# Reshaping a minibinder against a Weeksella sorting domain protein

A phenylalanine on one of the target's strands lay against five side chains from two helices of the starting binder. The target was a secretion system C-terminal sorting domain-containing protein from Weeksella, and the minibinder had 81 residues. All structures and binding outcomes here were computed, and none was measured experimentally.

Target sequence: MLLCSFFGFSLAQNAIRLKKDYPDFTINQSLLSIENKESCGFEIPSNNFQDAFGSVSSTIIFADDFVVQSHSKLTVKNVSFNLILKQENTIHSIDLYFYTNNDGQPGELIKKFAEVPVFSSEIVGQYENNEVRKVSLEIPEDFVLEGKDKDEVYWFGIFANADTDVIYWESSYVSNSQYSAGMLMDDVFWISQAELWGLDYVEYVFSITGDCEFLSTTDLEKVDLAISPNPTSDFLTIQSKNIIDRIEIYNNLGQKVLSRELKNSSKKIDVNSLSKGNYIIQITTEGESLFRRFIKN

Starting binder: MSILEKMLKVVELLLETLKDSRFDRHYKKLKKLKDEIEELIEKDDDDDDDDNKEEIKKIFKKFLAILREILSSKHIKIKKN

Predicted structure:
């Protein structure tokens, strides 16, 4: 995991008007920092524990969507989610469900991982006699999801095998996904939580991380492209003979932190606003995308 | 399956789940809703699509209202310390 010293939550830009009663999620690097590798993923961060839905230990599958970047393969390695249950209760294992997208709801089941053991469980908050626990799992076998010519939407659901059937899944106002979270009943009937409760949208708090392989086009050698300096402090220059259509910069959590249409504009990108850390820049040229890594000091 | 048929399947599952439970009032509401859905399925052959769409919307709203009552204990507002 490459935790950017970037605390995405100033993402909290949408939560600027919200009070924050918890520490900043720049976090506990330990959570995401145990390694090691080109990591990427998807995250819906906590929004100060304002709402929760569940129960994720019932026969109803609660699910939310996530995105795998275009032109990439994500090998899913870790998942985590914020669950709320009484302090005396124990989660023994988690069933994980992954679905395709069908017009804004879970489609075909791609994979179920049954009875995945809890890898770690960290208390991150409290509410009366309930604890907010960040539950983390390791995926027990290789599991690959792909982004194609566009960002690809998938769905993620859970079931908790526990000593209680009263376990809530923390909800968030921060929208990092395309559709609202909801409930899949009897595998046939989808209801979004937003529709059910008359809300603008609902997201569940979770993260999905793993190893990324970015799929190059066949014409990579025809695009003589370099970025410099690396590491950089203020500016990143793209050296290319081709016209650069667009750039997009992602942090080590896969969040897009900068996007700019270039076309015939300057190939010098101001990165002063980025926190120190590791980044991936996606450079779109002549209808093809290239990826480069850089370090921001 | 049509939206009515999907909804009926879920209502039947809920009726089985809630039978002889603390949700007796909701069970009774679901039984009435089941009858309304079945009646509308029989009428949904080929006649007036606009009238059917409005009745389907009304049934769906009733279903959501019952679900909100059943699921109220599964939605909590969390207030931090």
């Amino acid at each position: 995991m490459l935790l950017c010293s970037f605390f995405g939550f100033s993402l909290a830009q949408n939560a600027i008007r919200l009070k924050k009663d918890y520490p900043d999620f720049t976090i506990n690097q330990s959570l995401l920092s145990i390694e090691n590798k080109e990591s990427c993923g998807f995250e819906i961060p906590s929004n100060n524990f304002q709402d929760a839905f569940g129960s994720v230990s019932s026969t109803i599958i609660f699910a939310d969507d996530f995105v795998v970047q275009s032109h990439s393969k994500l090998t899913v390695k870790n998942v985590s989610f914020n669950l709320i249950l009484k302090q005396e209760n124990t989660i023994h294992s988690i069933d994980l469900y992954f679905y395709t997208n069908n017009d804004g709801q879970p489609g075909e089941l791609i994979k179920k991982f049954a009875e995945v053991p809890v890898f770690s469980s960290e208390i991150v908050g409290q509410y009366e006699n309930n604890e907010v626990r960040k539950v983390s799992l390791e995926i027990p076998e290789d599991f690959v999801l792909e982004g194609k010519d566009k960002d690809e939407v998938y769905w993620f659901g859970i079931f908790a095998n526990a000593d209680t059937d009263v376990i809530y899944w923390e909800s968030s106002y921060v929208s990092n996904s395309q559709y609202s979270a909801g409930m899949l009943m009897d595998d046939v009937f989808w209801i979004s939580q937003a529709e059910l409760w008359g809300l603008d949208y609902v997201e569940y708090v979770f993260s999905i991380t793993g190893d990324c392989e970015f799929l190059s086009t066949t014409d990579l050698e025809k695009v003589d492209l370099a970025i410099s300096p690396n590491p950089t402090s203020d500016f990143l220059t793209i050296q290319s003979k081709n016209i650069i259509d667009r750039i997009e910069i992602y942090n080590n959590l896969g969040q897009k932190v900068l996007s700019r249409e270039l076309k015939n504009s300057s190939k010098k990108i101001d990165v002063n606003s980025l926190s120190k850390g590791n980044y991936i820049i996606q450079i779109t040229t002549e209808g093809e995308s290239l990826f480069r890594r850089f370090i921001k000091n | 399956m049509s939206i009515l048929e999907k909804m009926l399947k879920v209502v039947e599952l809920l009726l089985e789940t809630l039978k002889d439970s603390r949700f007796d009032r909701h069970y009774k509401k679901l039984k009435k809703l089941k009858d309304e859905i079945e009646e509308l399925i029989e009428k949904d052959d080929d006649d007036d699509d606009d009238d059917n769409k409005e009745e389907i919307k009304k049934i769906f709203k009733k279903f959501l209202a019952i679900l909100r009552e059943i699921l109220s204990s599964k939605h909590i507002k969390i207030k931090k310390n």

The binder's first and third helices met that phenylalanine, Phe189, and its neighbours, while a short binder strand and its flanking loops hydrogen-bonded to the backbone of target Gln50, Ala52 and Gly54. Each round made substitutions in the parent, the best design so far.

## Round 1: Lys6 to Leu, Leu13 to Tyr

In the binder's first helix, Lys6 rested on target Val188 and Leu13 on target Asp186. Carrying Leu and Tyr in their places, the binder was predicted to attach less firmly, and the parent stayed.

No reliable bound arrangement emerged, leaving no contacts to interpret. Tyrosine may have been too bulky, but either substitution could have been responsible.

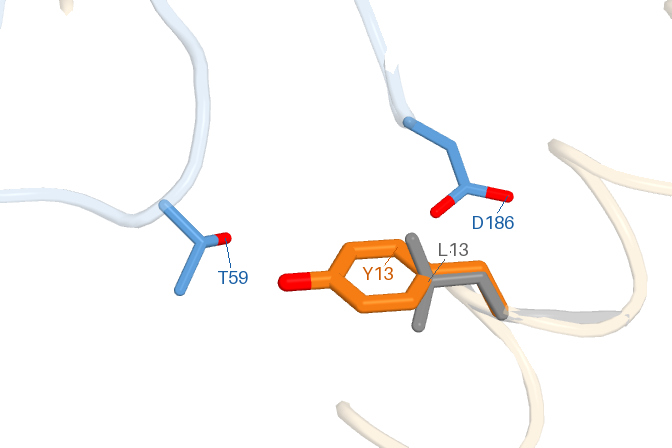
Leu13 to Tyr, overlaid on the parent's pose near target Thr59 and Asp186, with the old side chain gray, the new one orange and target residues blue. In every panel, a dashed line is a polar contact in that particular model; the text goes by what most predictions agree on, which may be fewer bonds.

## Round 2: Ile76 to Phe, Ile78 to Lys

Ile76, on the binder's strand, touched target Ala52 and Tyr168, while Ile78 just beyond it lay against target Phe49, Gln50, Ile84 and Tyr127. With Phe and Lys substituted, binding was expected to be poorer, and both were dropped.

Again the binder could not be placed with confidence. A larger ring might have crowded the strand, or a charge might have suited the largely nonpolar patch badly.

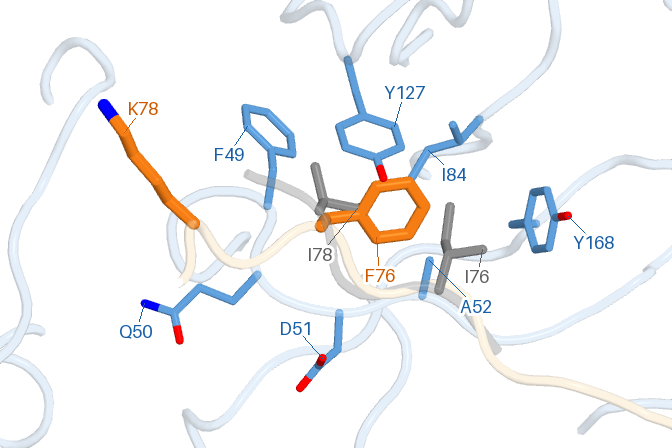
Ile76 to Phe and Ile78 to Lys, overlaid on the parent's pose near target Phe49, Ala52, Ile84, Tyr127 and Tyr168.

## Round 3: Lys74 to Val, Lys80 to His

Binder loop residue Lys74 touched target Gly54 and Ser55, whereas Lys80 had no steady partner. The computed outcome for Val and His at these positions was a wash, so the parent remained.

Val74 kept the backbone hydrogen bond to Gly54, which probably did not need lysine's side chain. His80 only grazed target Asn48 and Gln50.

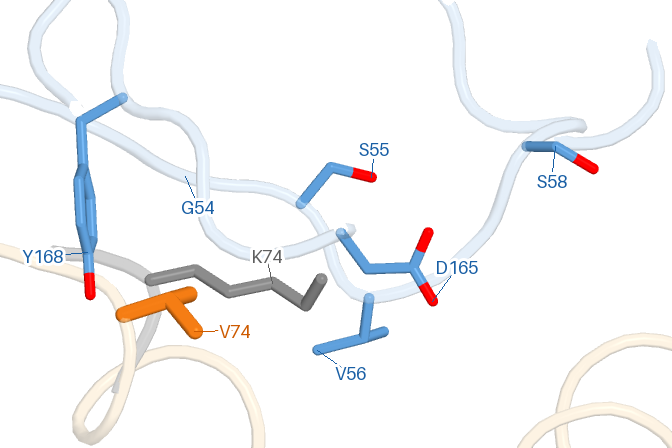
Lys74 to Val beside target Gly54, Ser55 and Val56.

## Round 4: Lys9 to Arg, Lys79 to Phe

Lys9 in the binder's first helix formed a salt bridge with target Asp186, and Lys79 in its tail brushed target Phe49. Changing them to Arg and Phe tightened the predicted hold, giving a new parent.

The binder shifted. Arg9 kept the salt bridge, added a hydrogen bond to the Asp186 backbone and leaned on target Val188, while Phe79 still only brushed Phe49. Arginine's ability to donate several hydrogen bonds offered a plausible reason, although neither substitution was tested alone.

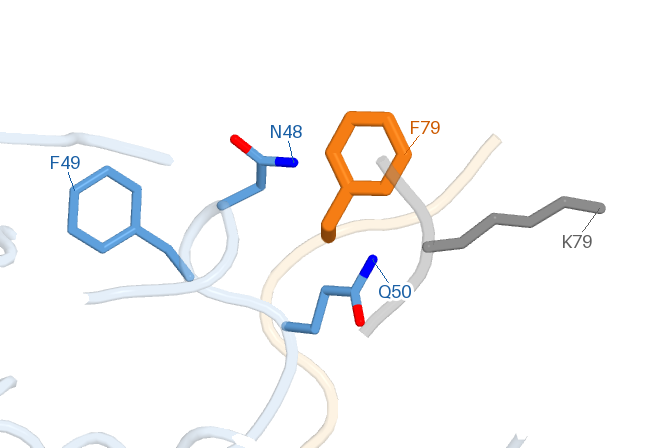
Lys79 to Phe near target Asn48, Phe49 and Gln50, with the old binder overlaid on the new pose.

## Round 5: Arg68 to His

Arg68, in the binder's third helix, lay against target Leu196 and Trp197. Substituting His was predicted to reduce affinity, and Arg was retained.

His68 touched the same two residues in a shifted pose, so the contacts did not explain the loss.

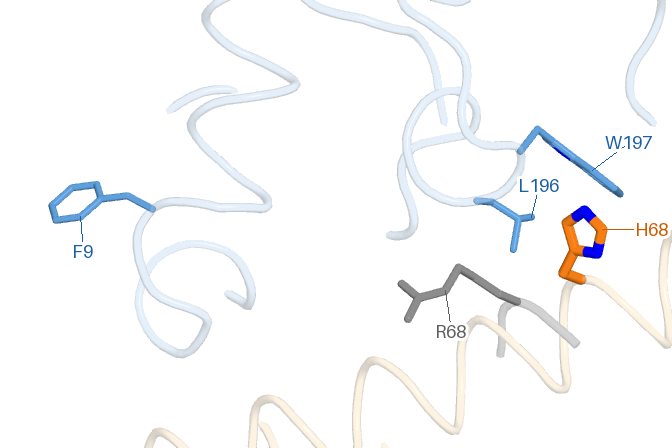
Arg68 to His with target Phe9, Leu196 and Trp197.

## Round 6: His75 to Tyr, Lys77 to Gly

On the binder's strand, His75 contacted target Phe53 and Trp197, and Lys77 skimmed target Gln50 and Asp51. Carrying Tyr and Gly there, the binder was modelled as attaching less firmly, and the parent stood.

Neither new residue kept a steady contact. Tyrosine may have fitted poorly, or flexible glycine may have loosened the strand.

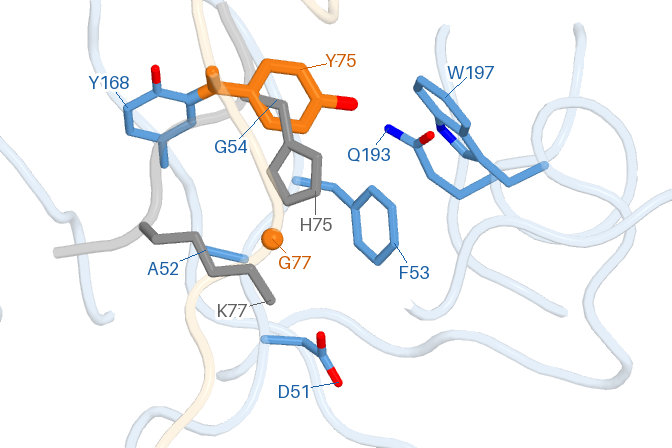
His75 to Tyr and Lys77 to Gly near target Asp51, Phe53 and Trp197, with the old binder overlaid on the new pose.

## Round 7: Ile78 to Tyr

Binder Ile78 nestled among target Phe49, Ile84 and Tyr127 and shared a backbone hydrogen bond with target Gln50. With Tyr substituted, predicted binding was comparable, and Ile stayed.

The pose moved, and Tyr78 only grazed target Phe49, Gln50 and Asp51. The contacts did not reveal why this lighter touch carried no clear cost.

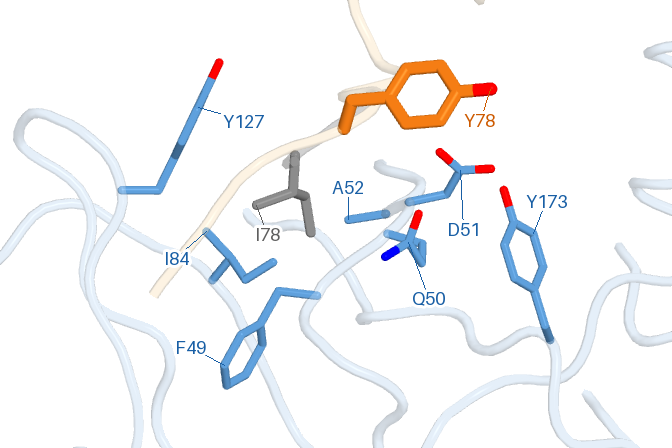
Ile78 to Tyr near target Phe49, Gln50, Ile84 and Tyr127.

## Round 8: Phe23 to Leu, Leu71 to Phe, Asn81 to Gln

Leu71 in the binder's third helix touched target Val56, Met183 and Trp197, while binder loop residues Phe23 and Asn81 had no steady partners. Against the parent, the computed outcome for the three substitutions was a gain, and all were carried forward.

Phe71 kept leucine's partners and also reached target Met185, while Leu23 and Gln81 remained unengaged. An aromatic ring may have filled this methionine-rich surface better, though its contribution was not isolated.

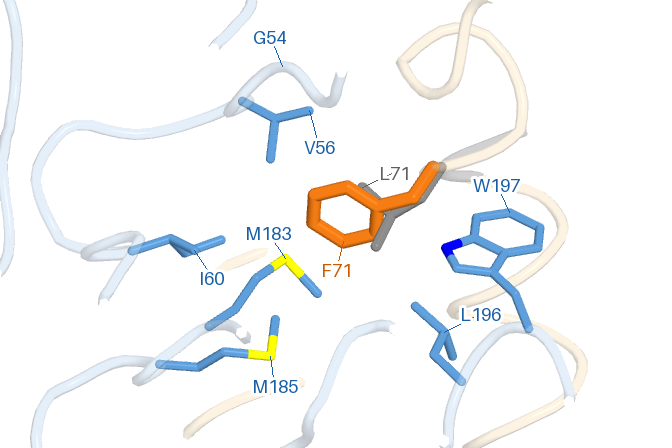
Leu71 to Phe among target Val56, Met183, Met185 and Trp197.

## Round 9: Lys77 to Gly

In this parent, binder strand residue Lys77 formed a salt bridge with target Asp51, and its backbone hydrogen-bonded to target Tyr127. Changing it alone to Gly loosened the predicted hold, so Lys was kept.

Gly77 lost both interactions and scarcely reached target Gln50 and Asp51. The missing charge and added backbone freedom were both likely costs.

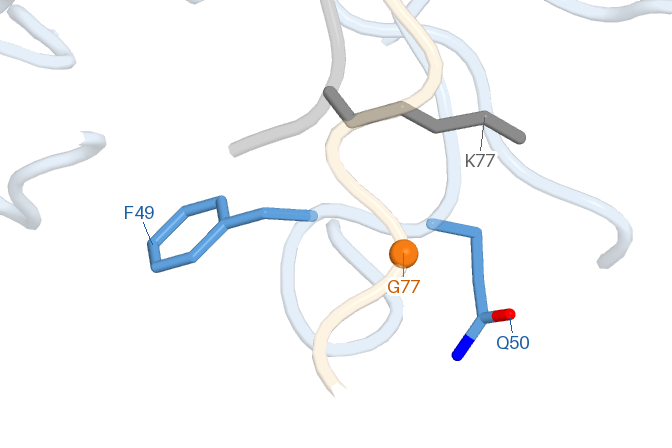
Lys77 to Gly near target Phe49 and Gln50, with the old binder overlaid on the new pose.

## Round 10: Lys31 to Leu

Lys31, in the binder's second helix, made no lasting target contact. Substituting Leu was predicted to be neutral for affinity, and the parent was unchanged.

Leu31 found no partner either, presumably because this position lay away from the interface.

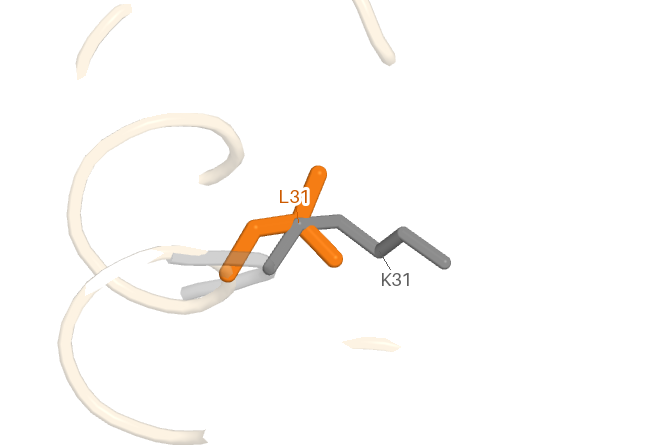
Lys31 to Leu, with no target residue close enough to draw.

## Round 11: Val10 to Ala

Val10 in the binder's first helix sat against target Met185 and Phe189. Carrying Ala instead, the binder was expected to attach more firmly and became the parent.

Ala10 kept both partners. As the pose shifted, binder Lys6 and Met7 reached Phe189 and Arg9 settled against target Asp186, although some other contacts were lost. The smaller side chain, which also favors helices, probably let this stretch sit closer.

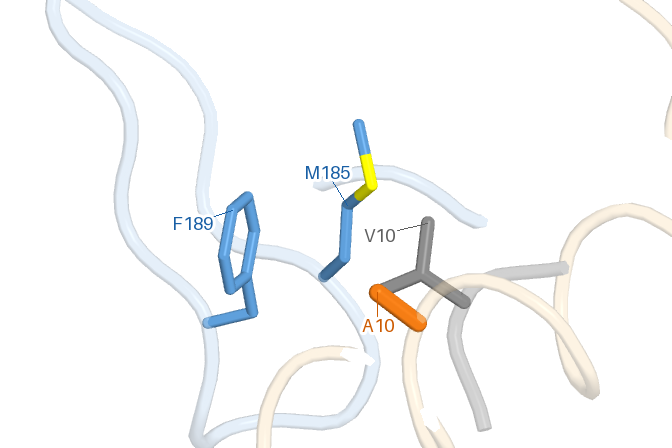
Val10 to Ala against target Met185 and Phe189.

## Round 12: Leu67 to Ile

Leu67 in the binder's third helix spanned target Met185 and Leu196. With Ile substituted, binding was predicted to be poorer, and Leu stayed.

Ile67 reached only Leu196, and binder Phe71 lost target Trp197. The two side chains have the same size, so branching nearer the backbone likely spoiled the fit.

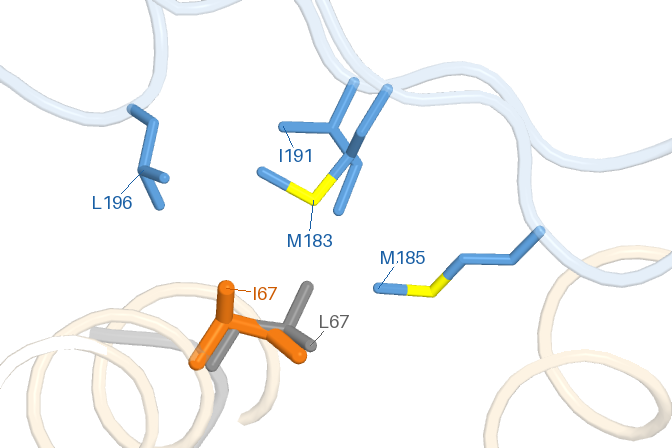
Leu67 to Ile near target Met183, Met185, Ile191 and Leu196.

## Round 13: Leu13 to Ala, Phe60 to Lys

Binder Leu13 touched target Met185 and Asp186, and Phe60 in the third helix touched target Phe189 and Glu195. The computed outcome for Ala and Lys in their places was a gain over the parent, and both were adopted.

Lys60 formed a salt bridge with Glu195, and Ala13 stayed against Asp186. In the shifted pose, binder Leu14 reached Met185, and binder Thr17 switched its hydrogen bond from target Thr59 to Ser57. Charge pairing, reduced bulk or both may have helped.

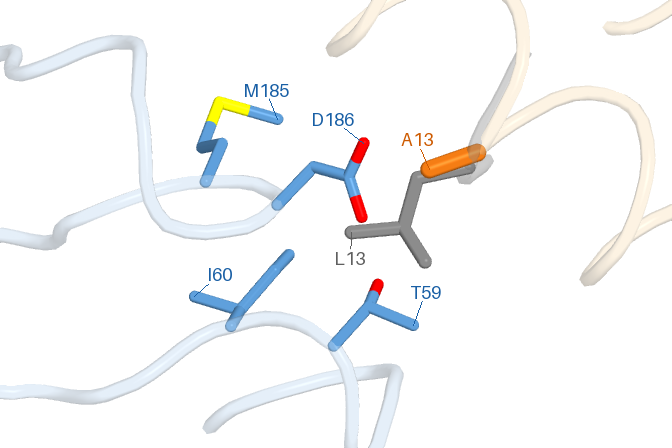
Leu13 to Ala near target Thr59, Ile60, Met185 and Asp186.

## Round 14: Ser72 to Ile, His75 to Tyr

Binder loop residue Ser72 grazed target Trp197, while His75 rested on that ring and target Phe53. Changing them to Ile and Tyr loosened the modelled hold, and neither was kept.

Ile72 contacted target Ala12 and Trp197. Tyr75 left the aromatic pair for target Gly54 and Ser55, with hydrogen bonds to target Ser58 and Tyr168. These new contacts apparently did not make up for those displaced.

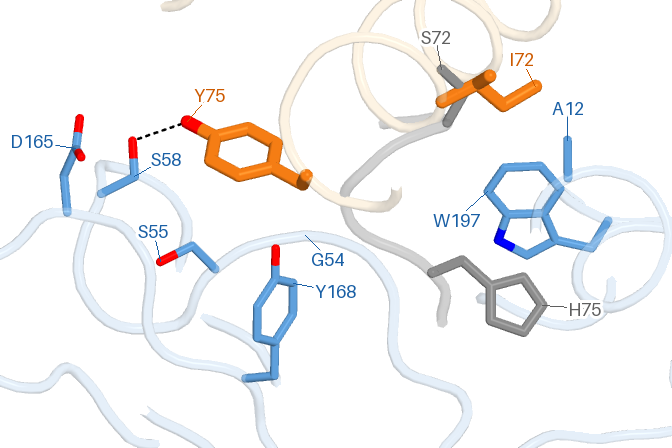
Ser72 to Ile and His75 to Tyr near target Gly54, Ser58, Tyr168 and Trp197, with the old binder overlaid on the new pose.

## The final design

The best design came from round 13, with far better predicted binding than the start and a confidently modelled interface. It carried Lys9 to Arg, Val10 to Ala, Leu13 to Ala, Phe23 to Leu, Phe60 to Lys, Leu71 to Phe, Lys79 to Phe and Asn81 to Gln.

Final binder: MSILEKMLRAVEALLETLKDSRLDRHYKKLKKLKDEIEELIEKDDDDDDDDNKEEIKKIKKKFLAILREIFSSKHIKIFKQ

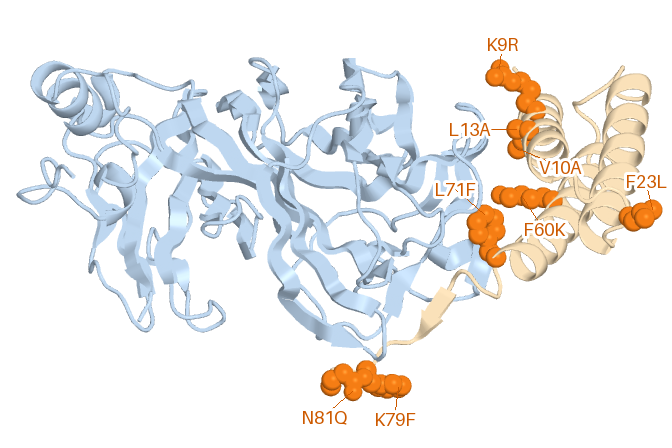
The final complex, with the target pale blue, the binder pale orange and side chains that differ from the start as orange spheres.

## What this target wanted from a binder

The predictions favored closely fitted nonpolar side chains over target Met183, Met185, Phe189, Leu196 and Trp197. On the binder, that meant small Ala10, Leu67 and probably the larger Phe71. Around this patch they favored positive charges facing target acids: Arg9 at Asp186, Lys60 at Glu195 and Lys77 at Asp51. Arg9, Ala13, Lys60 and Phe71 each arrived with other substitutions, so their individual value remained uncertain.

The favored designs also kept backbone pairing through binder positions 74, 76 and 78, with His75 against target Phe53 and Trp197. The predictions disfavored binder Ile67, His68 and Gly77 individually. Tyr75 appeared in two losing pairs, and neither Leu6 with Tyr13 nor Phe76 with Lys78 gave a dependable modelled complex.